Designing a nanobody against a sorbitol-specific PTS IIA component

The chemical problem at this site is to satisfy acidic loops and a neighbouring patch of hydrophobic side chains with one binding surface. The target is the glucitol/sorbitol-specific IIA component of the PTS system from Enterococcus asini. All structures and binding outcomes here are computed, not measured.

Target sequence: MIDGKIIDIGEEALAEDDNLVLFFGPTVTPGLRPYAVVQEITRPEEITLRVGRQILFGGESYQIQAVGSLAEANLKAIGHVTMVFGEVSQPELVNAIYLSPAKVPDFTVGQLIQYPGGAQDE

Starting nanobody: QVQLVESGGGLVQAGGSLKVSCAASGRTSRILRMAWFRQAPGKEREFVSGIDILGDTDYADSVKGRFTISRDNTKNTVSLQMDSLKPEDTAVYYCAASKEALTGLSILEGYQYWGQGTQVTVSS

Co-folded model of the target and the binder:
């Protein structure tokens, strides 16, 4: 798996009863940073997002239900993805990963995020 | 969890002006982008104009210079001032909103919340 680390949580990034969380890498603009969970990913180019694979948030496993057509590329390039902890919407958001269970993790600065990818997932 | 309600549609003569508005209610925190799309009979839904929370805007080429989008972030309302209206502007106008940030303003699949639409009819 490929390790990411939460390095900042914007003051508007998390809302009660909202199942959508924006992630950005360290290059996020000041205008968007308040709305984002900011992450730093060690080997982002090795990430492979596939339905049925897992993402771990602080060791808690979430299954990928759907992957938007731009999500993997943006996650690799700039650490950006929209994580939806719930059912796949219609239309499906192009920059989203849809995850199960429908419970937003308790995100904290310093928390480990583990993405599928690398030689160990082959 | 977000409801969008359009208002201000109607019948107007070619060359006239009309303003449509959209109000968001429900869980409106972190609505980062709002837009107008339109759909004429027999055509696919098309982008008209969008605005993000930073005030950056985009317009379809067919409406540039004639339409102006504006947003009140504290009320989560978006408006579209439509000037120099043409018969080809006749359509149902849909408000859209997103809590997503990076997808281009014109991409339909970047918007998760939609209104039911308001009819704009431009007579010759």
């Amino acid at each position: 798996m490929i390790d990411g680390k939460i390095i900042d949580i914007g003051e508007e990034a998390l809302a009660e009863d909202d199942n959508l969380v924006l992630f950005f890498g360290p290059t996020v603009t000041p205008g968007l940073r308040p709305y984002a969970v900011v992450q730093e990913i060690t080997r982002p180019e090795e990430i492979t997002l596939r339905v049925g694979r897992q993402i771990l948030f602080g060791g808690e496993s979430y299954q990928i239900q759907a992957v938007g057509s731009l999500a993997e590329a943006n996650l690799k390039a700039i650490g950006h993805v929209t994580m939806v902890f719930g059912e796949v919407s219609q239309p499906e958001l192009v920059n989203a990963i849809y995850l199960s269970p429908a419970k937003v993790p308790d995100f904290t600065v310093g928390q480990l995020i583990q993405y599928p990818g690398g030689a160990q997932d082959e | 969890q977000v409801q969008l309600v359009e208002s201000g549609g109607g019948l107007v003569q070619a060359g006239g002006s009309l303003k449509v508005s959209c109000a968001a209610s429900g869980r409106t925190s972190r609505i980062l982008r709002m837009a107008w799309f339109r759909q004429a009979p027999g055509k696919e839904r098309e982008f008209v104009s969008g605005i993000d929370i930073l005030g950056d805007t985009d317009y379809a080429d067919s409406v540039k210079g004639r339409f102006t989008i504006s947003r009140d972030n504290t009320k989560n309302t978006v408006s579209l001032q439509m000037d120099s209206l043409k018969p080809e502007d006749t359509a149902v106008y849909y408000c859209a909103a997103s809590k997503e940030a990076l997808t281009g303003l014109s991409i339909l699949e970047g918007y998760q919340y939609w209104g039911q639409g308001t009819q704009v009819t431009v007579s010759s």

Numbering is sequential along each chain, not by an antibody scheme, and residues belong to the nanobody unless marked as the target's. Initially, Arg27 in CDR1 forms a salt bridge with target Asp17, while Arg30 and CDR3's Lys99 pair with target Asp18. Further along, CDR3 lies against target Phe24, His80, Leu93 and Val94. Each mutant is built on and compared with the current lead, at first this design.

Leu102Asn replaces a CDR3 leucine that packs against target Phe24 and His80. The predicted outcome is essentially no change in affinity. The asparagine only brushes target His80, and Thr103 loses its packing on target Val94, so these contacts seem dispensable here. The lead is unchanged.

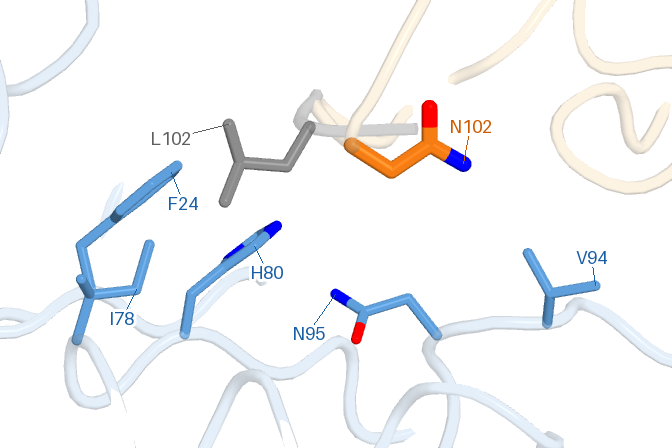
Leu102Asn near target Phe24 and His80, with the old side chain gray, the new one orange and target residues blue. The close-ups each come from a single predicted structure, whose polar contacts are dashed; the text counts only contacts that most of the models share.

Ser29Thr and Leu54Met alter a CDR1 serine that grazes target Ala15 and Asp18 and a CDR2 leucine resting on target Gly31. The mutant is predicted to bind about as tightly as the current lead, which stays. Thr29 grazes target Glu12, Met54 still covers target Gly31, and Ile107 gains packing on target Val94. Both substitutions are probably mild enough to fit.

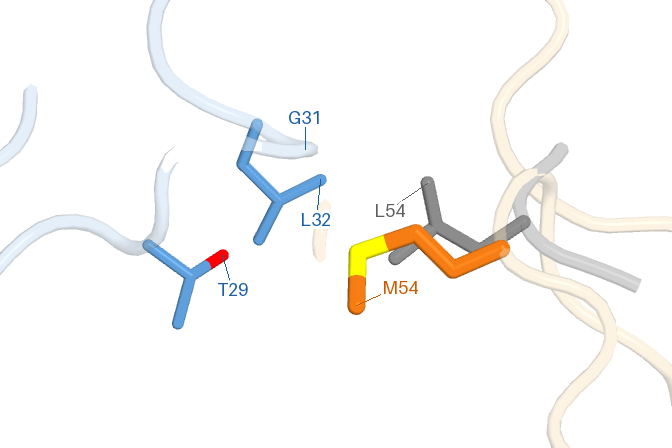
Leu54Met beside target Thr29, Gly31 and Leu32.

Leu32Tyr and Leu54His put aromatic rings in place of leucines that contact target Tyr35 and Gly31, respectively. Predicted recognition of the target is poorer, and both are dropped. The model finds no reliable binding orientation. The bulkier, more polar rings may fit badly, but either could be responsible.

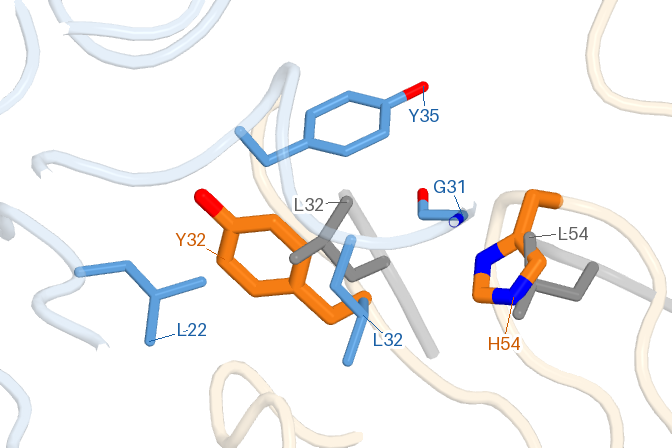
Leu32Tyr and Leu54His near target Gly31, Leu32 and Tyr35.

Leu108His and Gln112Val change CDR3, where Leu108 skims target Pro91 and Gln112 lies against target Leu93. The prediction is a loss of affinity, so neither is kept. The complex is too uncertain for contacts to explain the result.

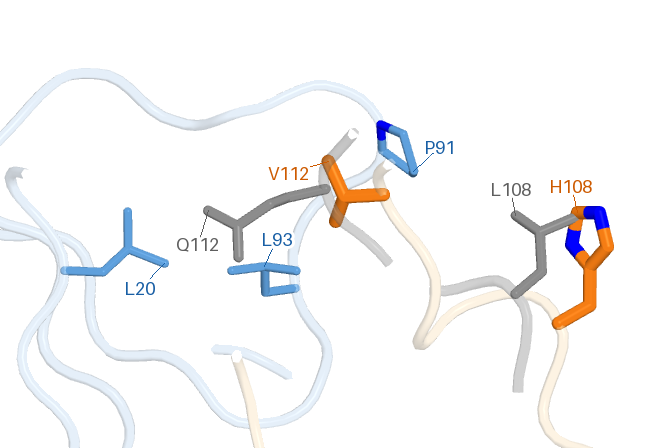
Leu108His and Gln112Val near target Leu20, Pro91 and Leu93.

Lys99Arg and Tyr111Ser replace the lysine that pairs with target Asp18 and packs on target Leu20, and a tyrosine lightly touching target Pro91 and Leu93. This mutant is expected to bind less tightly than the current lead and is set aside. Its placement is unreliable. Arginine preserves the charge, so its larger head or the missing tyrosine ring may be the difficulty.

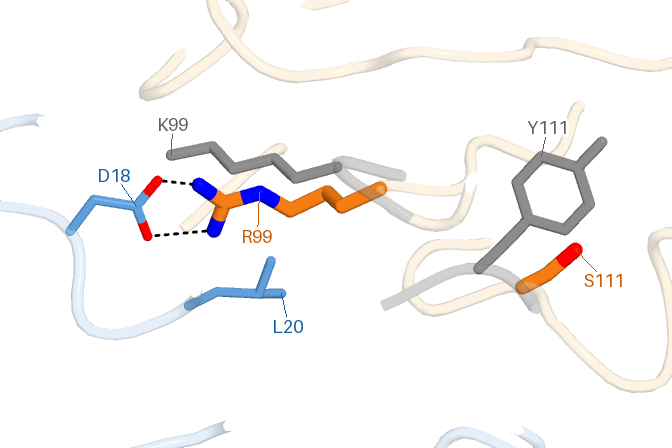
Lys99Arg and Tyr111Ser, shown with target Asp18 and Leu20.

Thr103Val and Gly110Ser alter a CDR3 threonine packed on target Val94 and a glycine just reaching target Leu93. Modelled recognition is better, and this mutant becomes the current lead. Val103 only grazes target Val94 and Asn95, and Ser110 target Leu93 and Val94. However, Glu100 now packs on target Leu93 and hydrogen-bonds to the backbone of target Asn95, while Leu102 reaches target Leu32. The pair may help by reseating the loop, though their shares cannot be separated.

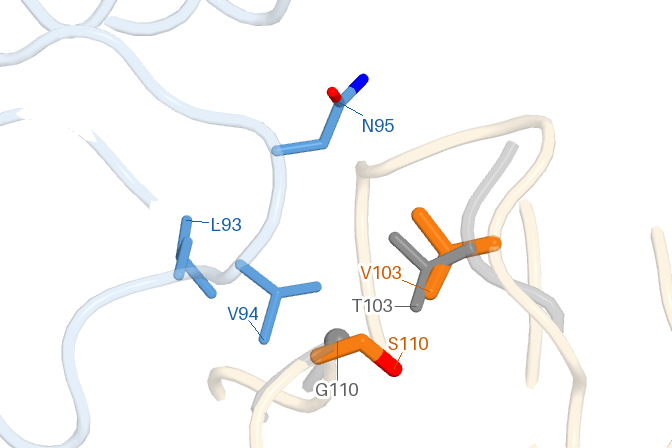
Thr103Val and Gly110Ser beside target Leu93, Val94 and Asn95.

Glu109Ile replaces a CDR3 glutamate that now runs lightly along the target loop from Pro91 to Val94. Predicted affinity falls, and the glutamate stays. Isoleucine finds no lasting contact, and Leu102 loses target Leu32. A side chain that branches close to the backbone may disturb how CDR3 sits.

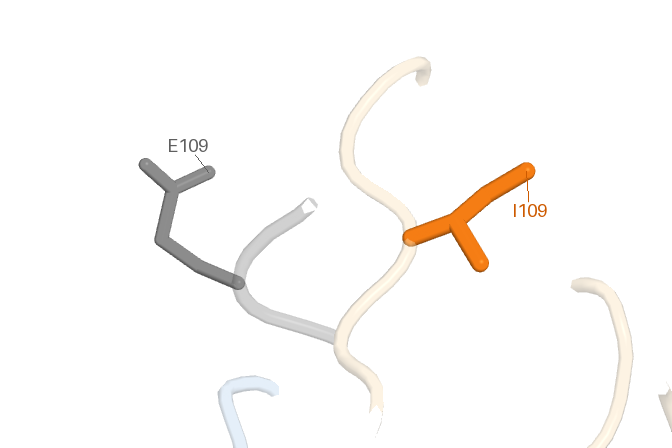
Glu109Ile, with the old binder laid onto the new pose and no target residue close enough to draw.

Leu102Val and Tyr111Phe shorten the leucine contacting target Phe24, Leu32 and His80 and remove the hydroxyl from a tyrosine skimming target Pro91. The complex is predicted to be far weaker than the current lead's, and both are discarded. No dependable orientation emerges. Since asparagine was tolerated at 102, valine's branching or the lost hydroxyl seems a likelier cause than reduced packing alone.

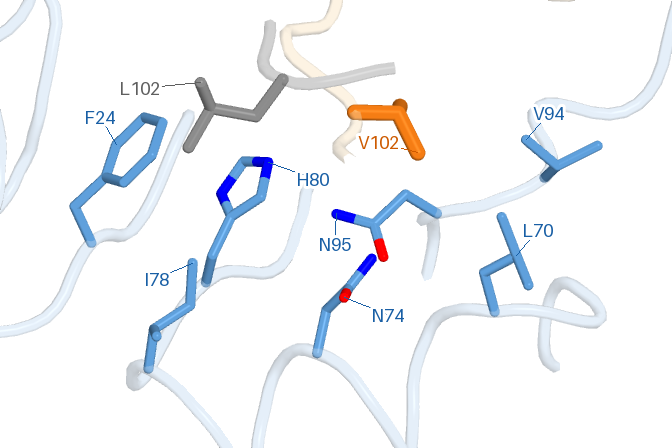
Leu102Val near target Phe24, Ile78 and His80.

Arg30Trp and Val103Leu replace an arginine that pairs with target Asp18 and hydrogen-bonds to the backbone of target Ala13 and Leu20, and a valine grazing target Val94 and Asn95. Computed recognition is poorer, leaving the lead as it is. Trp30 packs on target Glu12, Ala15 and Asp18, Leu103 meets target Leu70, and contacts shift elsewhere. The new packing probably cannot repay the arginine's lost polar bonds, though Leu103 may contribute.

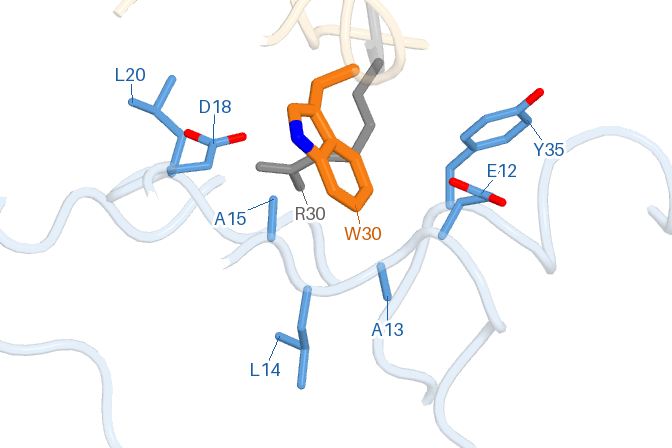
Arg30Trp among target Glu12, Ala13, Ala15, Asp18 and Leu20.

Asp58Tyr and Glu100Ser change a CDR2 aspartate with no regular target contact and the glutamate that packs on target Thr82 and Leu93 and bonds to target Asn95. The predicted outcome is reduced affinity, so neither is retained. Tyr58 stays clear of the target. Ser100 keeps target Thr82, adding a backbone hydrogen bond, but loses the other partners, while Lys99, Ala101 and Leu102 shed packing. Serine may simply be too short.

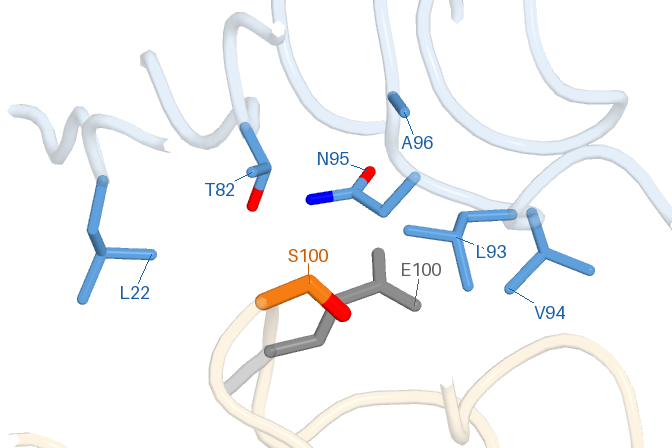
Glu100Ser near target Thr82, Leu93 and Asn95.

Arg27Ser removes an arginine that lies against target Asp17 and hydrogen-bonds to its backbone. The mutant is modelled to bind about as tightly as the current lead, which stands. Serine also hydrogen-bonds to target Asp17, suggesting that a positive charge is optional here.

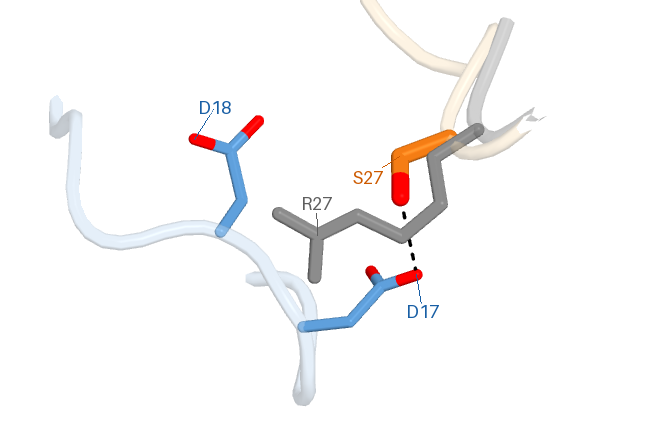
Arg27Ser beside target Asp17 and Asp18.

Arg33Met replaces a CDR1 arginine that has no persistent contact with the target. Predicted recognition improves, and the substitution joins the lead. Methionine makes no steady contact either. Ser29 gains packing and a hydrogen bond with target Glu16, and Val103 settles on target Asn95, while Ala101 loses target Leu32 and Leu102 loses target His80. The effect is presumably indirect, perhaps through how the binding loops are supported.

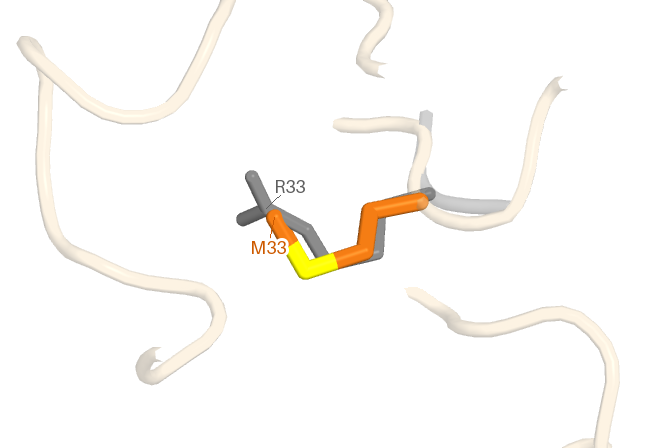
Arg33Met, with no target residue near enough to draw.

Leu102Phe enlarges the leucine now resting on target Phe24 and Leu32. No appreciable change in affinity is predicted, and leucine stays. The ring keeps both partners and adds target Ile78 and His80. As with asparagine, the amount of packing here seems to matter little.

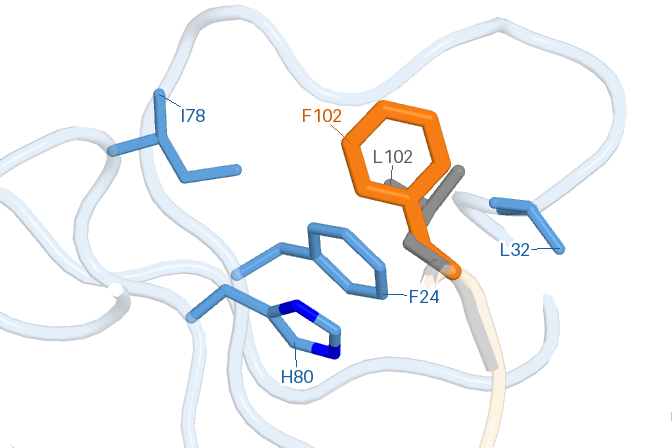
Leu102Phe among target Phe24, Leu32, Ile78 and His80.

Leu32Val and Tyr111Glu shorten the leucine against target Tyr35 and put a charge in place of the tyrosine brushing target Leu93. This mutant is expected to bind far less tightly than the current lead and is dropped. It cannot be placed with confidence. Tyr111 may support CDR3's shape despite touching so little, but weaker packing at 32 could also explain the loss.

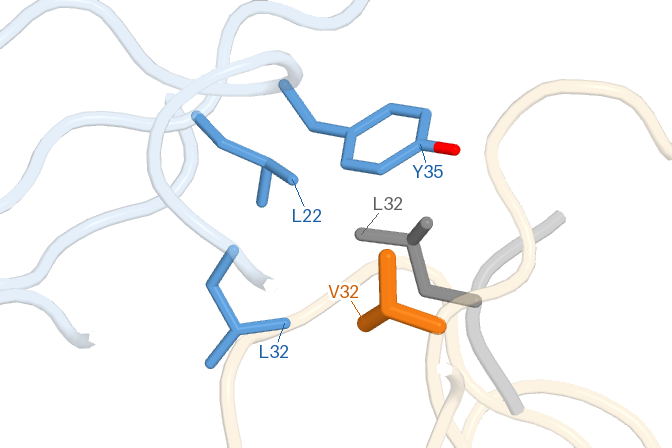
Leu32Val near target Leu22, Leu32 and Tyr35.

Glu100Met and Gly104Pro replace the glutamate that packs on target Thr82, Leu93 and Asn95 and bonds to that asparagine's backbone, and a CDR3 glycine without steady contact. Modelled recognition is better, and both enter the lead. Met100 keeps the packing without the hydrogen bond, and Pro104 meets target Leu70. Arg27, Ala101 and Glu109 gain packing, while Ser29 releases target Glu16. Methionine may offer glutamate's reach without burying a charge, and proline may stiffen the loop, but neither is tested alone.

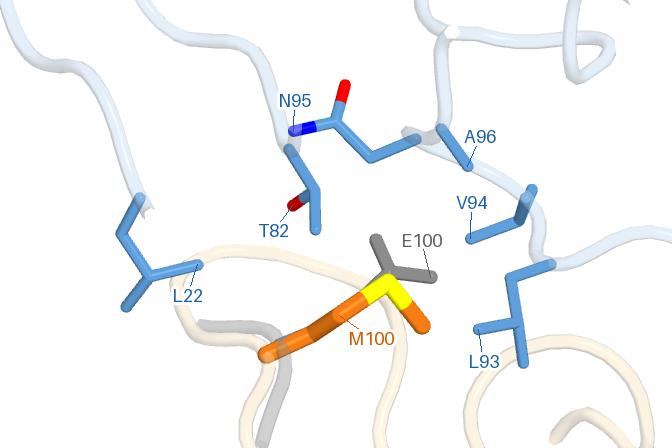
Glu100Met against target Thr82, Leu93 and Asn95.

Leu54Asn and Lys99Tyr replace the leucine on target Gly31 and the lysine paired with target Asp18. The predicted outcome is a loss of affinity, and the lead holds. Asn54 makes no stable contact, and Tyr99 packs on target Leu20 but cannot form the salt bridge. Either loss could account for the decline.

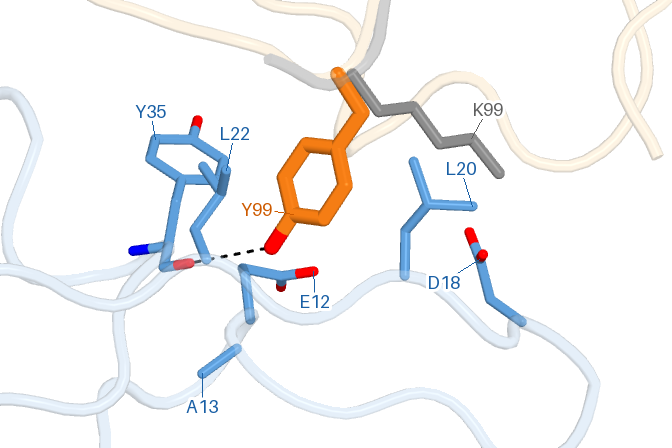
Lys99Tyr near target Asp18, Leu20 and Tyr35.

The best design overall carries Arg33Met, Glu100Met, Thr103Val, Gly104Pro and Gly110Ser. It is predicted to bind far better than the starting nanobody, with a confidently modelled interface.

Final nanobody: QVQLVESGGGLVQAGGSLKVSCAASGRTSRILMMAWFRQAPGKEREFVSGIDILGDTDYADSVKGRFTISRDNTKNTVSLQMDSLKPEDTAVYYCAASKMALVPLSILESYQYWGQGTQVTVSS

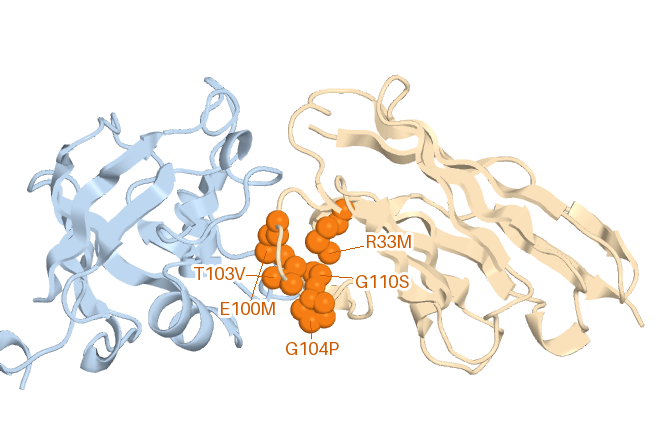
The whole final complex, with the target pale blue, the nanobody pale orange and side chains that differ from the start as orange spheres.

The predictions favor a binder that meets target Asp18 with Arg30 and Lys99, with the arginine also bonding to the target backbone. They favor leucine at 32 against target Tyr35, and leucine or methionine at 54 over target Gly31. In CDR3, they favor a long, uncharged side chain at 100 across target Thr82, Leu93 and Asn95, together with Val103, Pro104 and Ser110, and Glu109 lying along target Val94. Just outside the interface, methionine is preferred to arginine at 33. Position 27 accepts serine, and 102 accepts asparagine or phenylalanine, without predicted gain.

The predictions argue against isoleucine at 109. They also discourage removing the charges at 30 and 99, shortening 100, and replacing Leu32 or Tyr111, although these warnings come from paired substitutions and are less certain.